Substitutions in a minibinder against a Pseudomonas cupin protein

The starting design is an 85-residue minibinder set against a Pseudomonas (S)-ureidoglycine aminohydrolase cupin domain-containing protein. All structures and binding outcomes here are computed, not measured.

Target sequence: MSLGIDSVIDFAASPAQPLVETIDHGDLLSPPYQARTWVHYQDPSGAFVAGVWEAGSCVEKFVAEHEEFCQILQGTVRLTDEQGEAKEFGPGSQFTIAAGFRGLWENLGTVRKAYVTWAAP

Starting binder: GEYETIRFIVKKIIRFGSQRATLVWLKPEDSSSDDYYLFLVPASAFKGVEEGDKIEMEIDLDELLAKSSQLVPLNDASVTIIKDD

Folding the sequences together gives this model.
């Protein structure tokens, strides 16, 4: 029996509710910020996760533990490596972050993005 | 709603992404079934928790009953790791 159309998830119609969290941890270099995380789909193994994220201005140390795809819907993200080299991504841009990247993640204002993460087995 | 303290065995953890969120598969300790609850939790609440750990959580019963077929975000999870001493 193949999967049916209900396995095709429309994020706009998804009943998912967000995790709402005030972020305040030791890797944070800015004031605490609020984040909302929607998971619209996770596969049965949990390796593949897709959804939407929205969060306020921030600067934090960041280590990518998994492969990640991001599409920016609002705001601008700046990623800076350990050598100080940076890239910025505004609304409409897409990028990937390879597992193992280490540096700074910065939200320039409120950021909203679609994302996919993949936790290699 | 009404909160209960429930003990779980952590069957799987996926810590993901720039989102700082964590997915956890938790099996009630006293259950003979292999069924799991799947929760979306703050990474801070599950810092230091590993697969196989026994934990104790305070959980709103309405969240458990109302959303058993969906991923449940636990915004204010209170987690204690149970030592085997």
């Amino acid at each position: 029996m193949s999967l049916g159309i209900d396995s095709v998830i429309d994020f706009a119609a998804s009943p998912a509710q967000p995790l709402v969290e005030t972020i305040d941890h030791g890797d944070l270099l800015s004031p605490p910020y609020q984040a909302r995380t929607w998971v619209h789909y996770q596969d049965p193994s949990g390796a593949f996760v897709a959804g939407v994220w929205e969060a306020g201005s921030c600067v934090e140390k960041f280590v990518a533990e998994h492969e990640e795809f991001c599409q920016i819907l609002q705001g601008t993200v700046r990623l800076t490596d350990e050598q100080g080299e940076a890239k910025e991504f505004g609304p409409g841009s897409q990028f990937t972050i390879a597992a193992g990247f280490r540096g700074l993640w910065e939200n320039l204002g409120t950021v909203r993005k679609a994302y996919v993460t993949w936790a290699a087995p | 709603g009404e909160y209960e303290t429930i003990r779980f065995i952590v069957k799987k953890i996926i810590r993901f992404g720039s989102q700082r969120a964590t997915l956890v598969w938790l099996k009630p300790e006293d259950s003979s079934s292999d069924d799991y609850y799947l929760f979306l939790v703050p990474a801070s609440a599950f810092k230091g928790v590993e697969e196989g750990d026994k934990i104790e959580m305070e959980i709103d019963l309405d969240e458990l009953l109302a959303k058993s077929s969906q991923l449940v975000p636990l915004n204010d999870a209170s987690v204690t790791i149970i030592k085997d001493d």

Three binder strands lie across the target's sheet. The turn carrying binder S18 and Q19 reaches toward target W53, F62, E68, W105 and K113, while the loop from binder Q70 to N75 follows target P15 to V20. Each step modifies the incumbent, the best design so far. Substitutions are always in the binder, and target residues are marked as such.

Step 1 makes A21V, L38T, K67P and L74A. A21 rests on target T37 and L38 on target Q42, while K67 and L74 only graze the target. With these introduced, predicted affinity falls. V21 adds contact with target L19, but T38 nearly loses target Q42, and the backbone of binder S18 loses its hydrogen bond to target E68. The turn may have shifted, though no single substitution can be blamed.

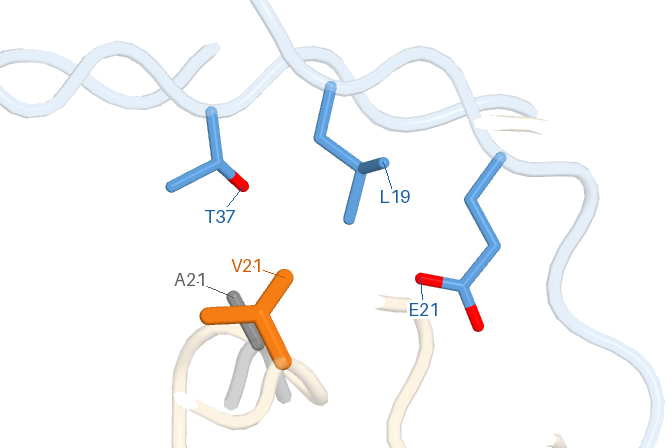
A21V beside target L19, E21 and T37, with the old side chain gray, the new one orange and target residues blue. The close-ups each come from a single predicted structure, whose polar contacts are dashed; the text follows the consensus of the predictions, so the two can differ.

Step 2 makes K12A and R15E. K12 hydrogen-bonds to the backbone of target S45, and R15 uses its own backbone to bond to target H66. The pair is predicted to be strongly detrimental to binding, and no reliable pose emerges. Alanine cannot supply the lysine's bond, and glutamate may be repelled by nearby target E65.

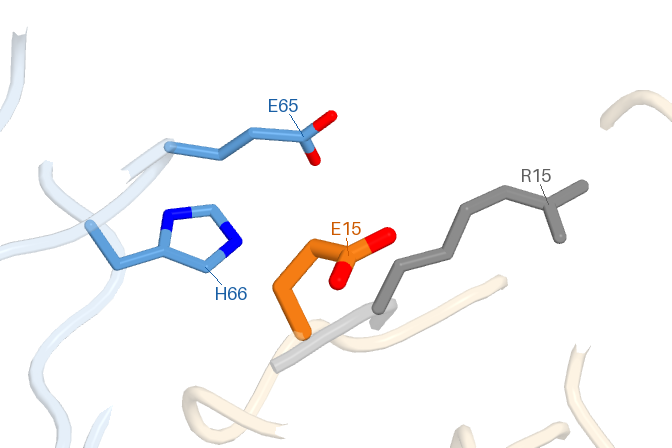
R15E laid onto the incumbent's pose, with target E65 and H66.

Step 3 makes F16L, L23N, L40Q and L74K. F16 covers target T37, V39, V49, Y115 and T117, L40 lies on target L19 and V39, and the other two leucines make only glancing contact. The variant is predicted to perform on par with the incumbent, which stays. L16 covers less surface, but N23 hydrogen-bonds to target Q42 and Q40 to the backbone of target T37. New polar contacts may offset the lost packing.

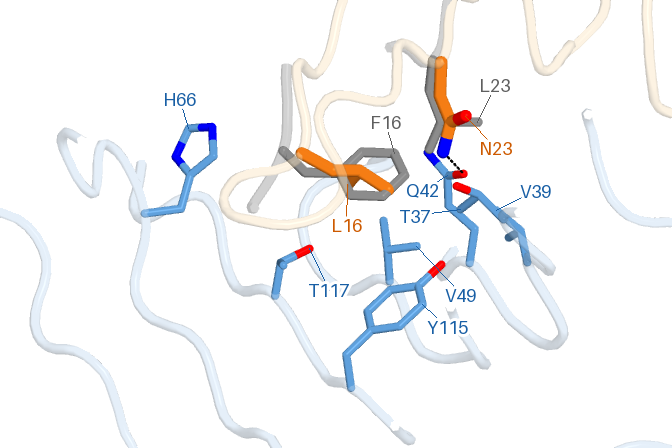
F16L and L23N with target T37, V39, Q42, V49, H66, Y115 and T117.

Step 4 makes F16V, R20L, L23Y and S44N. F16 lies on the target's sheet, and R20 forms a salt bridge with target E60 and a hydrogen bond to the backbone of target K61. L23 and S44 are marginal contacts. Predicted affinity drops sharply, and the binder cannot be placed with confidence. Leucine can make neither of the arginine's polar contacts, which is one possible cause among the changes.

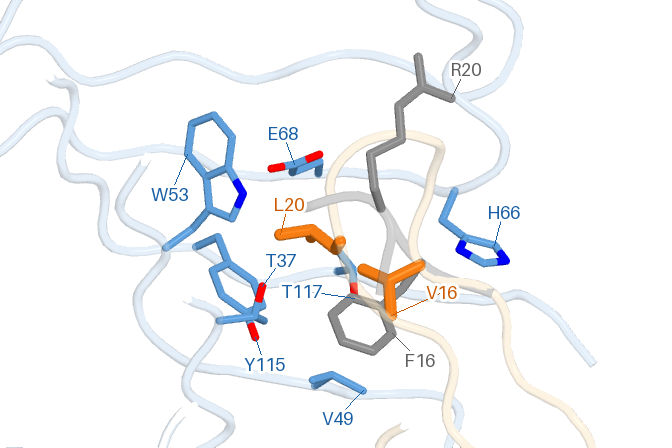
R20L and F16V with target T37, V49, W53, H66, E68, Y115 and T117.

Step 5 makes R15Y, G17N, S18L and L71F. R15 bonds to target H66, G17 brushes the surface, and L71 sits on target V39. S18 lies against target F62 and W105 and hydrogen-bonds to target E68 and K113. The set is predicted to be neutral and is not kept. Y15 retains the backbone bond, and F71 contacts target Q42. L18 keeps the aromatic neighbors but loses the hydrogen bonds, perhaps compensated by N17 bonding to the backbone of target V63.

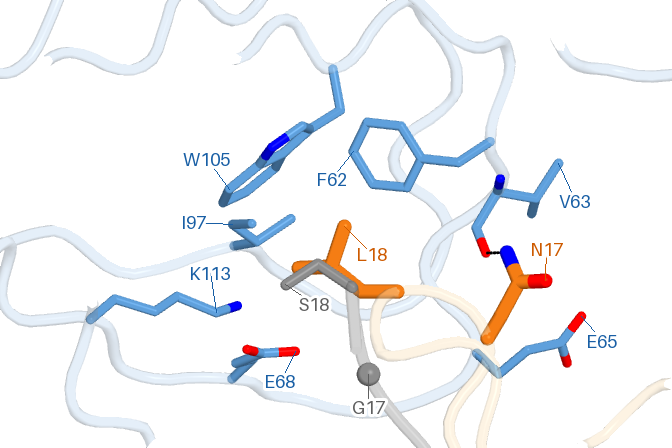
S18L and G17N with target F62, V63, E65, E68, I97, W105 and K113.

Step 6 makes Q70L and P73R. Q70 touches target P15, and P73 nestles against target Q17, P18 and L19. In the model, the variant performs far worse than the incumbent and has no dependable pose. A long, charged arginine may not fit where compact proline sat, although Q70L could contribute.

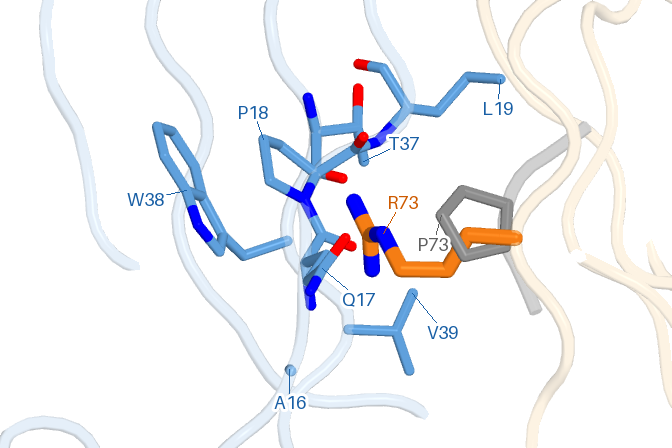
P73R laid onto the incumbent's pose, with target A16, Q17, P18, L19, T37, W38 and V39.

Step 7 makes I14F and F16R. I14 contacts target G46 and A119, beside the patch covered by F16. Computed affinity holds steady, so the incumbent stays. F14 keeps target G46, while R16 lies along target V49 and hydrogen-bonds to target T117. Position 16 apparently does not need an aromatic ring.

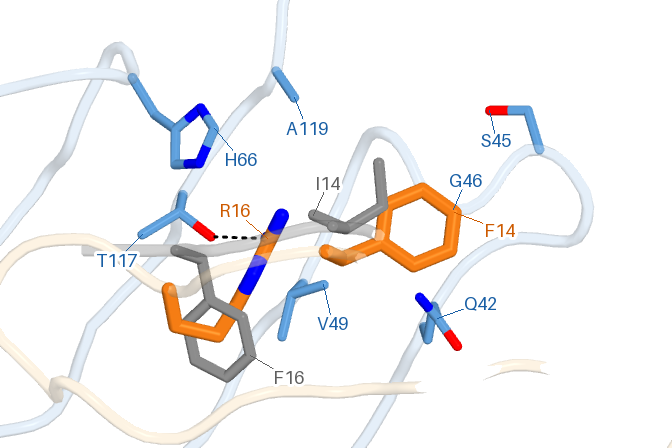
F16R and I14F with target Q42, S45, G46, V49, H66, T117 and A119.

Step 8 makes S18L, Q19E, P42H and N75Y. S18 and Q19 both hydrogen-bond to target E68, P42 rests on target L19 and E21, and N75 bonds to the backbone of target V20. The combination is predicted to be detrimental, and its placement is uncertain. S18L was tolerated in step 5, so suspicion leans toward the others. Q19E in particular would put an acid next to target E68.

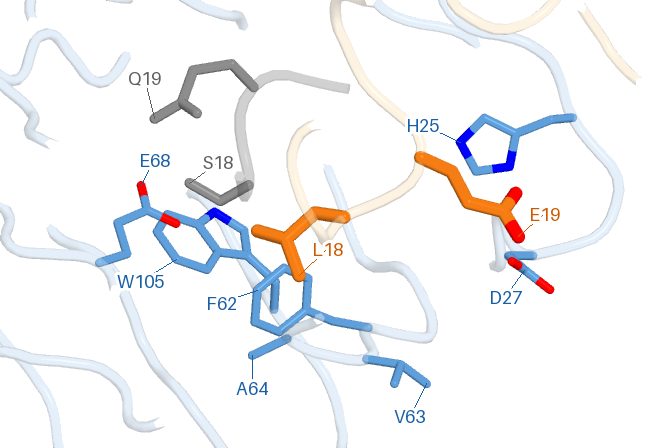
S18L and Q19E laid onto the incumbent's pose, with target H25, D27, F62, V63, A64, E68 and W105.

Step 9 makes K12Q and Q70E. K12 bonds to the backbone of target S45, and Q70 contacts target P15. The variant is predicted to perform worse than the incumbent. Q12 preserves the bond, while E70 has no stable partner. That lost contact or the binder's more negative charge could be responsible.

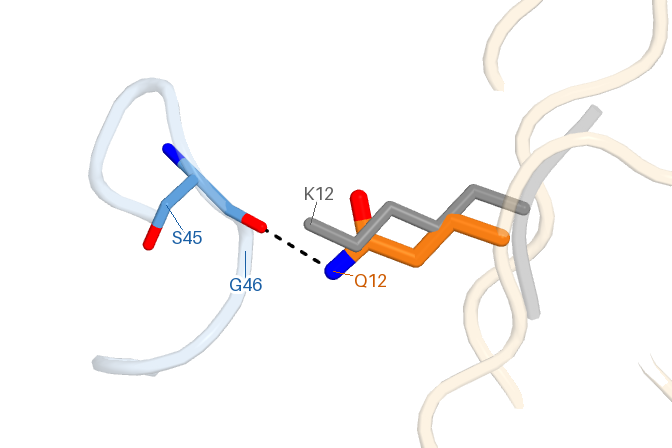
K12Q with target S45 and G46.

Step 10 makes Q70M and P73R, replacing the residues that lie along target P15 and target Q17 to L19. Predicted affinity falls steeply, again without a trustworthy pose. Arginine at 73 is the common factor with step 6, but both variants also make position 70 hydrophobic, so the two effects remain entangled.

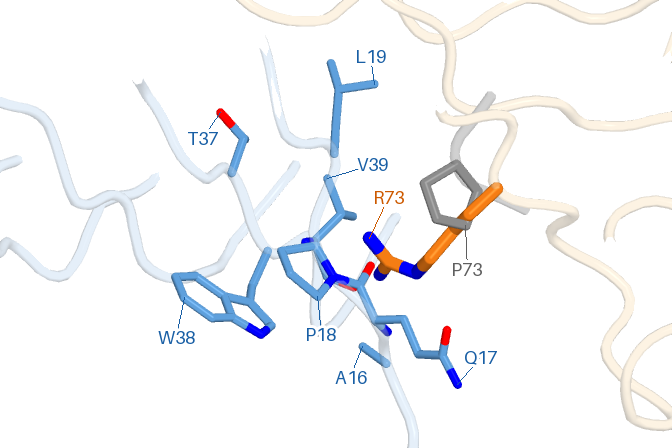
P73R overlaid on the incumbent's pose, near target A16, Q17, P18, L19, T37, W38 and V39.

Step 11 makes R20H and P73T. R20 pairs with target E60, and P73 lies on target Q17 to L19. The pair is predicted to be beneficial, and the variant becomes the incumbent. H20 packs against target I23, H25 and E60 and hydrogen-bonds to target Y33 and E60, so the arginine salt bridge appears dispensable. T73 stays against target Q17 and L19 and adds a bond to the backbone of target Q17. Both residues combine close packing with hydrogen bonding, and either could account for the gain.

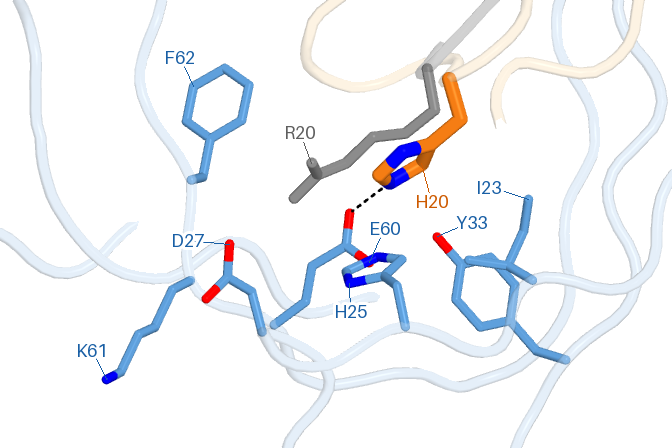
R20H with target I23, H25, D27, Y33, E60, K61 and F62.

Step 12 makes L71R and N75F. L71 sits on target V39, while N75 touches target L19 and bonds to the backbone of target V20. The variant is modelled as performing far worse than the incumbent. R71 only skims the target, F75 has no lasting contact, and binder T73 loses its hold on target Q17. The loop seems to loosen, perhaps because phenylalanine lacks the asparagine's hydrogen-bonding amide.

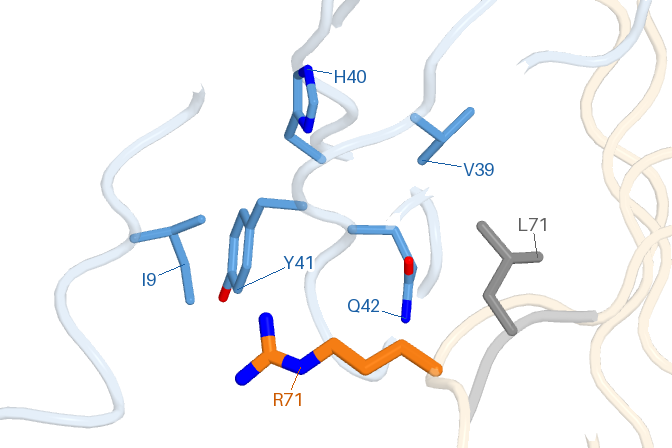
L71R with target I9, V39, H40, Y41 and Q42.

Step 13 makes F16L, G17S, S18H and Q19H. F16 now lies on target V39, V49 and T117, and G17 grazes target F62 and V63. S18 bonds to target E68 and K113, while Q19 bonds to target E68 and contacts target T37, W53 and Y115. Predicted affinity rises, and all four are carried forward. H18 packs against target F62, E68 and W105 while keeping both side-chain bonds. H19 lies against target W53 and Y115 and bonds to target K113. S17 reaches target E65, and L16 retains only target V49. Histidine's flat, polar ring plausibly suits this mix of aromatic and charged residues, though no substitution is isolated.

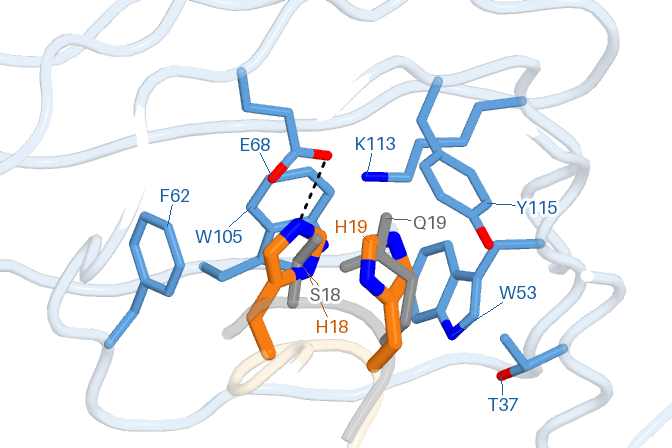
S18H and Q19H with target T37, W53, F62, E68, W105, K113 and Y115.

Step 14 makes L38S and L71V. The two leucines contact target Q42 and V39, respectively. The pair is predicted to be beneficial and joins the incumbent. S38 hydrogen-bonds to target Q42, as binder W25 now does too, while V71 hardly reaches the target. Binder S69 gains contact with target A16, and binder L16 leaves target V49. Smaller side chains may make room for polar partners around target Q42. Size alone is no guarantee, since L38T was part of a variant predicted to be weaker.

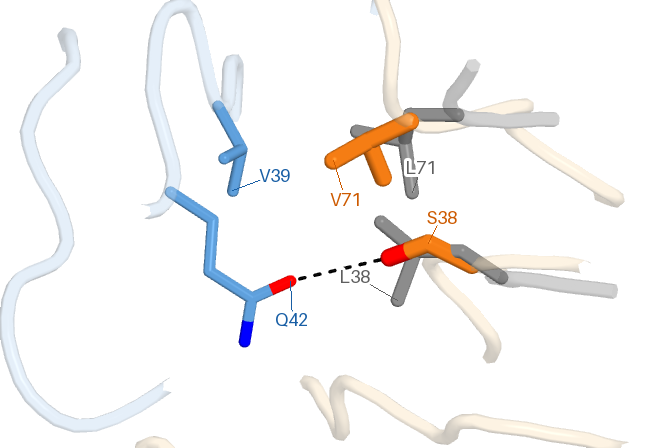
L71V and L38S with target V39 and Q42.

Step 15 makes L23V and W25L. L23 lies on target V39 and V49, while W25 bonds to target Q42 and covers target P44 to G46. The variant is predicted to perform on par with the incumbent and is set aside. V23 keeps its neighbors and adds target Q42, but L25 makes only faint contact. Extra packing by binder I14 and L16 may compensate.

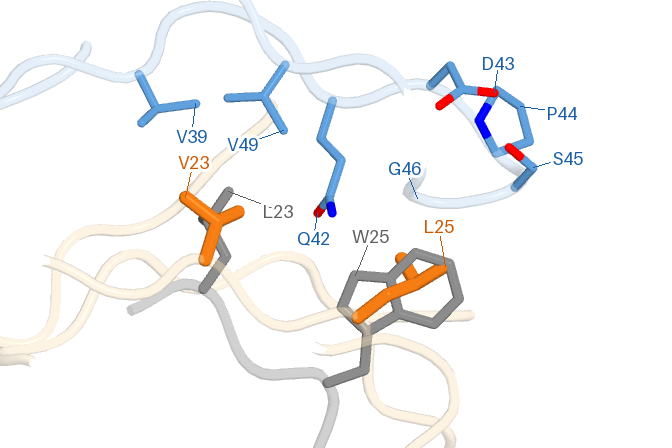
W25L and L23V with target V39, Q42, D43, P44, S45, G46 and V49.

Step 16 makes T5S and I14V. T5 has no regular target contact, and I14 rests on target G46 and A119. Modelled affinity is essentially unchanged, and the incumbent stays. V14 largely withdraws from the surface and binder S38 loses its bond to target Q42, which binder L23 now touches. The contacts do not clearly explain why this costs so little.

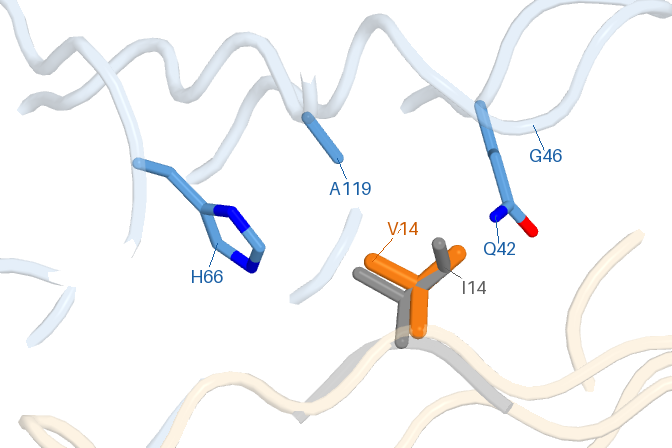
I14V with target Q42, G46, H66 and A119.

Step 17 makes R15I and Q70K. R15 has its backbone bond to target H66, and Q70 now lies against target Q42 and bonds to its backbone. The pair is predicted to be neutral and is not adopted. I15 keeps the bond and contacts target E65, as tyrosine did, suggesting that the backbone matters more here than the positive charge. K70 loses contact with the target at no evident net cost.

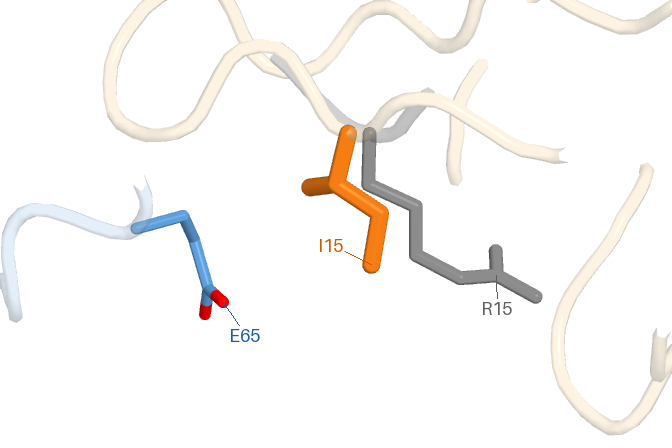
R15I with target E65.

The best design overall comes from step 14 and carries F16L, G17S, S18H, Q19H, R20H, L38S, L71V and P73T. It is predicted to bind far better than the start, with a confidently modelled interface.

Final binder: GEYETIRFIVKKIIRLSHHHATLVWLKPEDSSSDDYYSFLVPASAFKGVEEGDKIEMEIDLDELLAKSSQVVTLNDASVTIIKDD

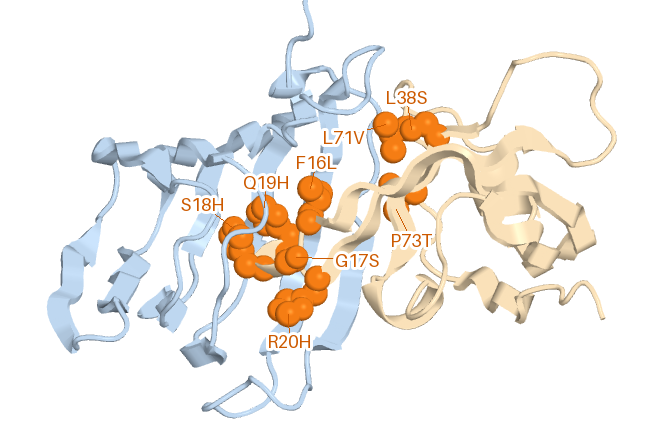
The final complex, with the target pale blue, the binder pale orange and side chains that differ from the start as orange spheres.

The predictions favor side chains that both pack and hydrogen-bond at binder positions 18 to 20. Histidines serve here, with 18 and 19 among the target's aromatics and its E68 and K113, and 20 against target I23, H25 and E60. Along target Q17 to V20, they favor compact polar residues that reach the backbone, namely binder T73 and N75. Around target Q42, they favor a small polar residue at 38, paired with valine at 71. Binder L23 and L40 provide hydrophobic cover for target V39, and binder K12 and the backbone at 15 bond to target S45 and H66. Positions 14, 16 and 25 appear more forgiving.

The predictions disfavor variants with acids at 15, 19 or 70, arginine at 71 or 73, aromatics at 75, or leucine at 20. Each of these appeared only alongside other substitutions, so they are cautions rather than isolated effects.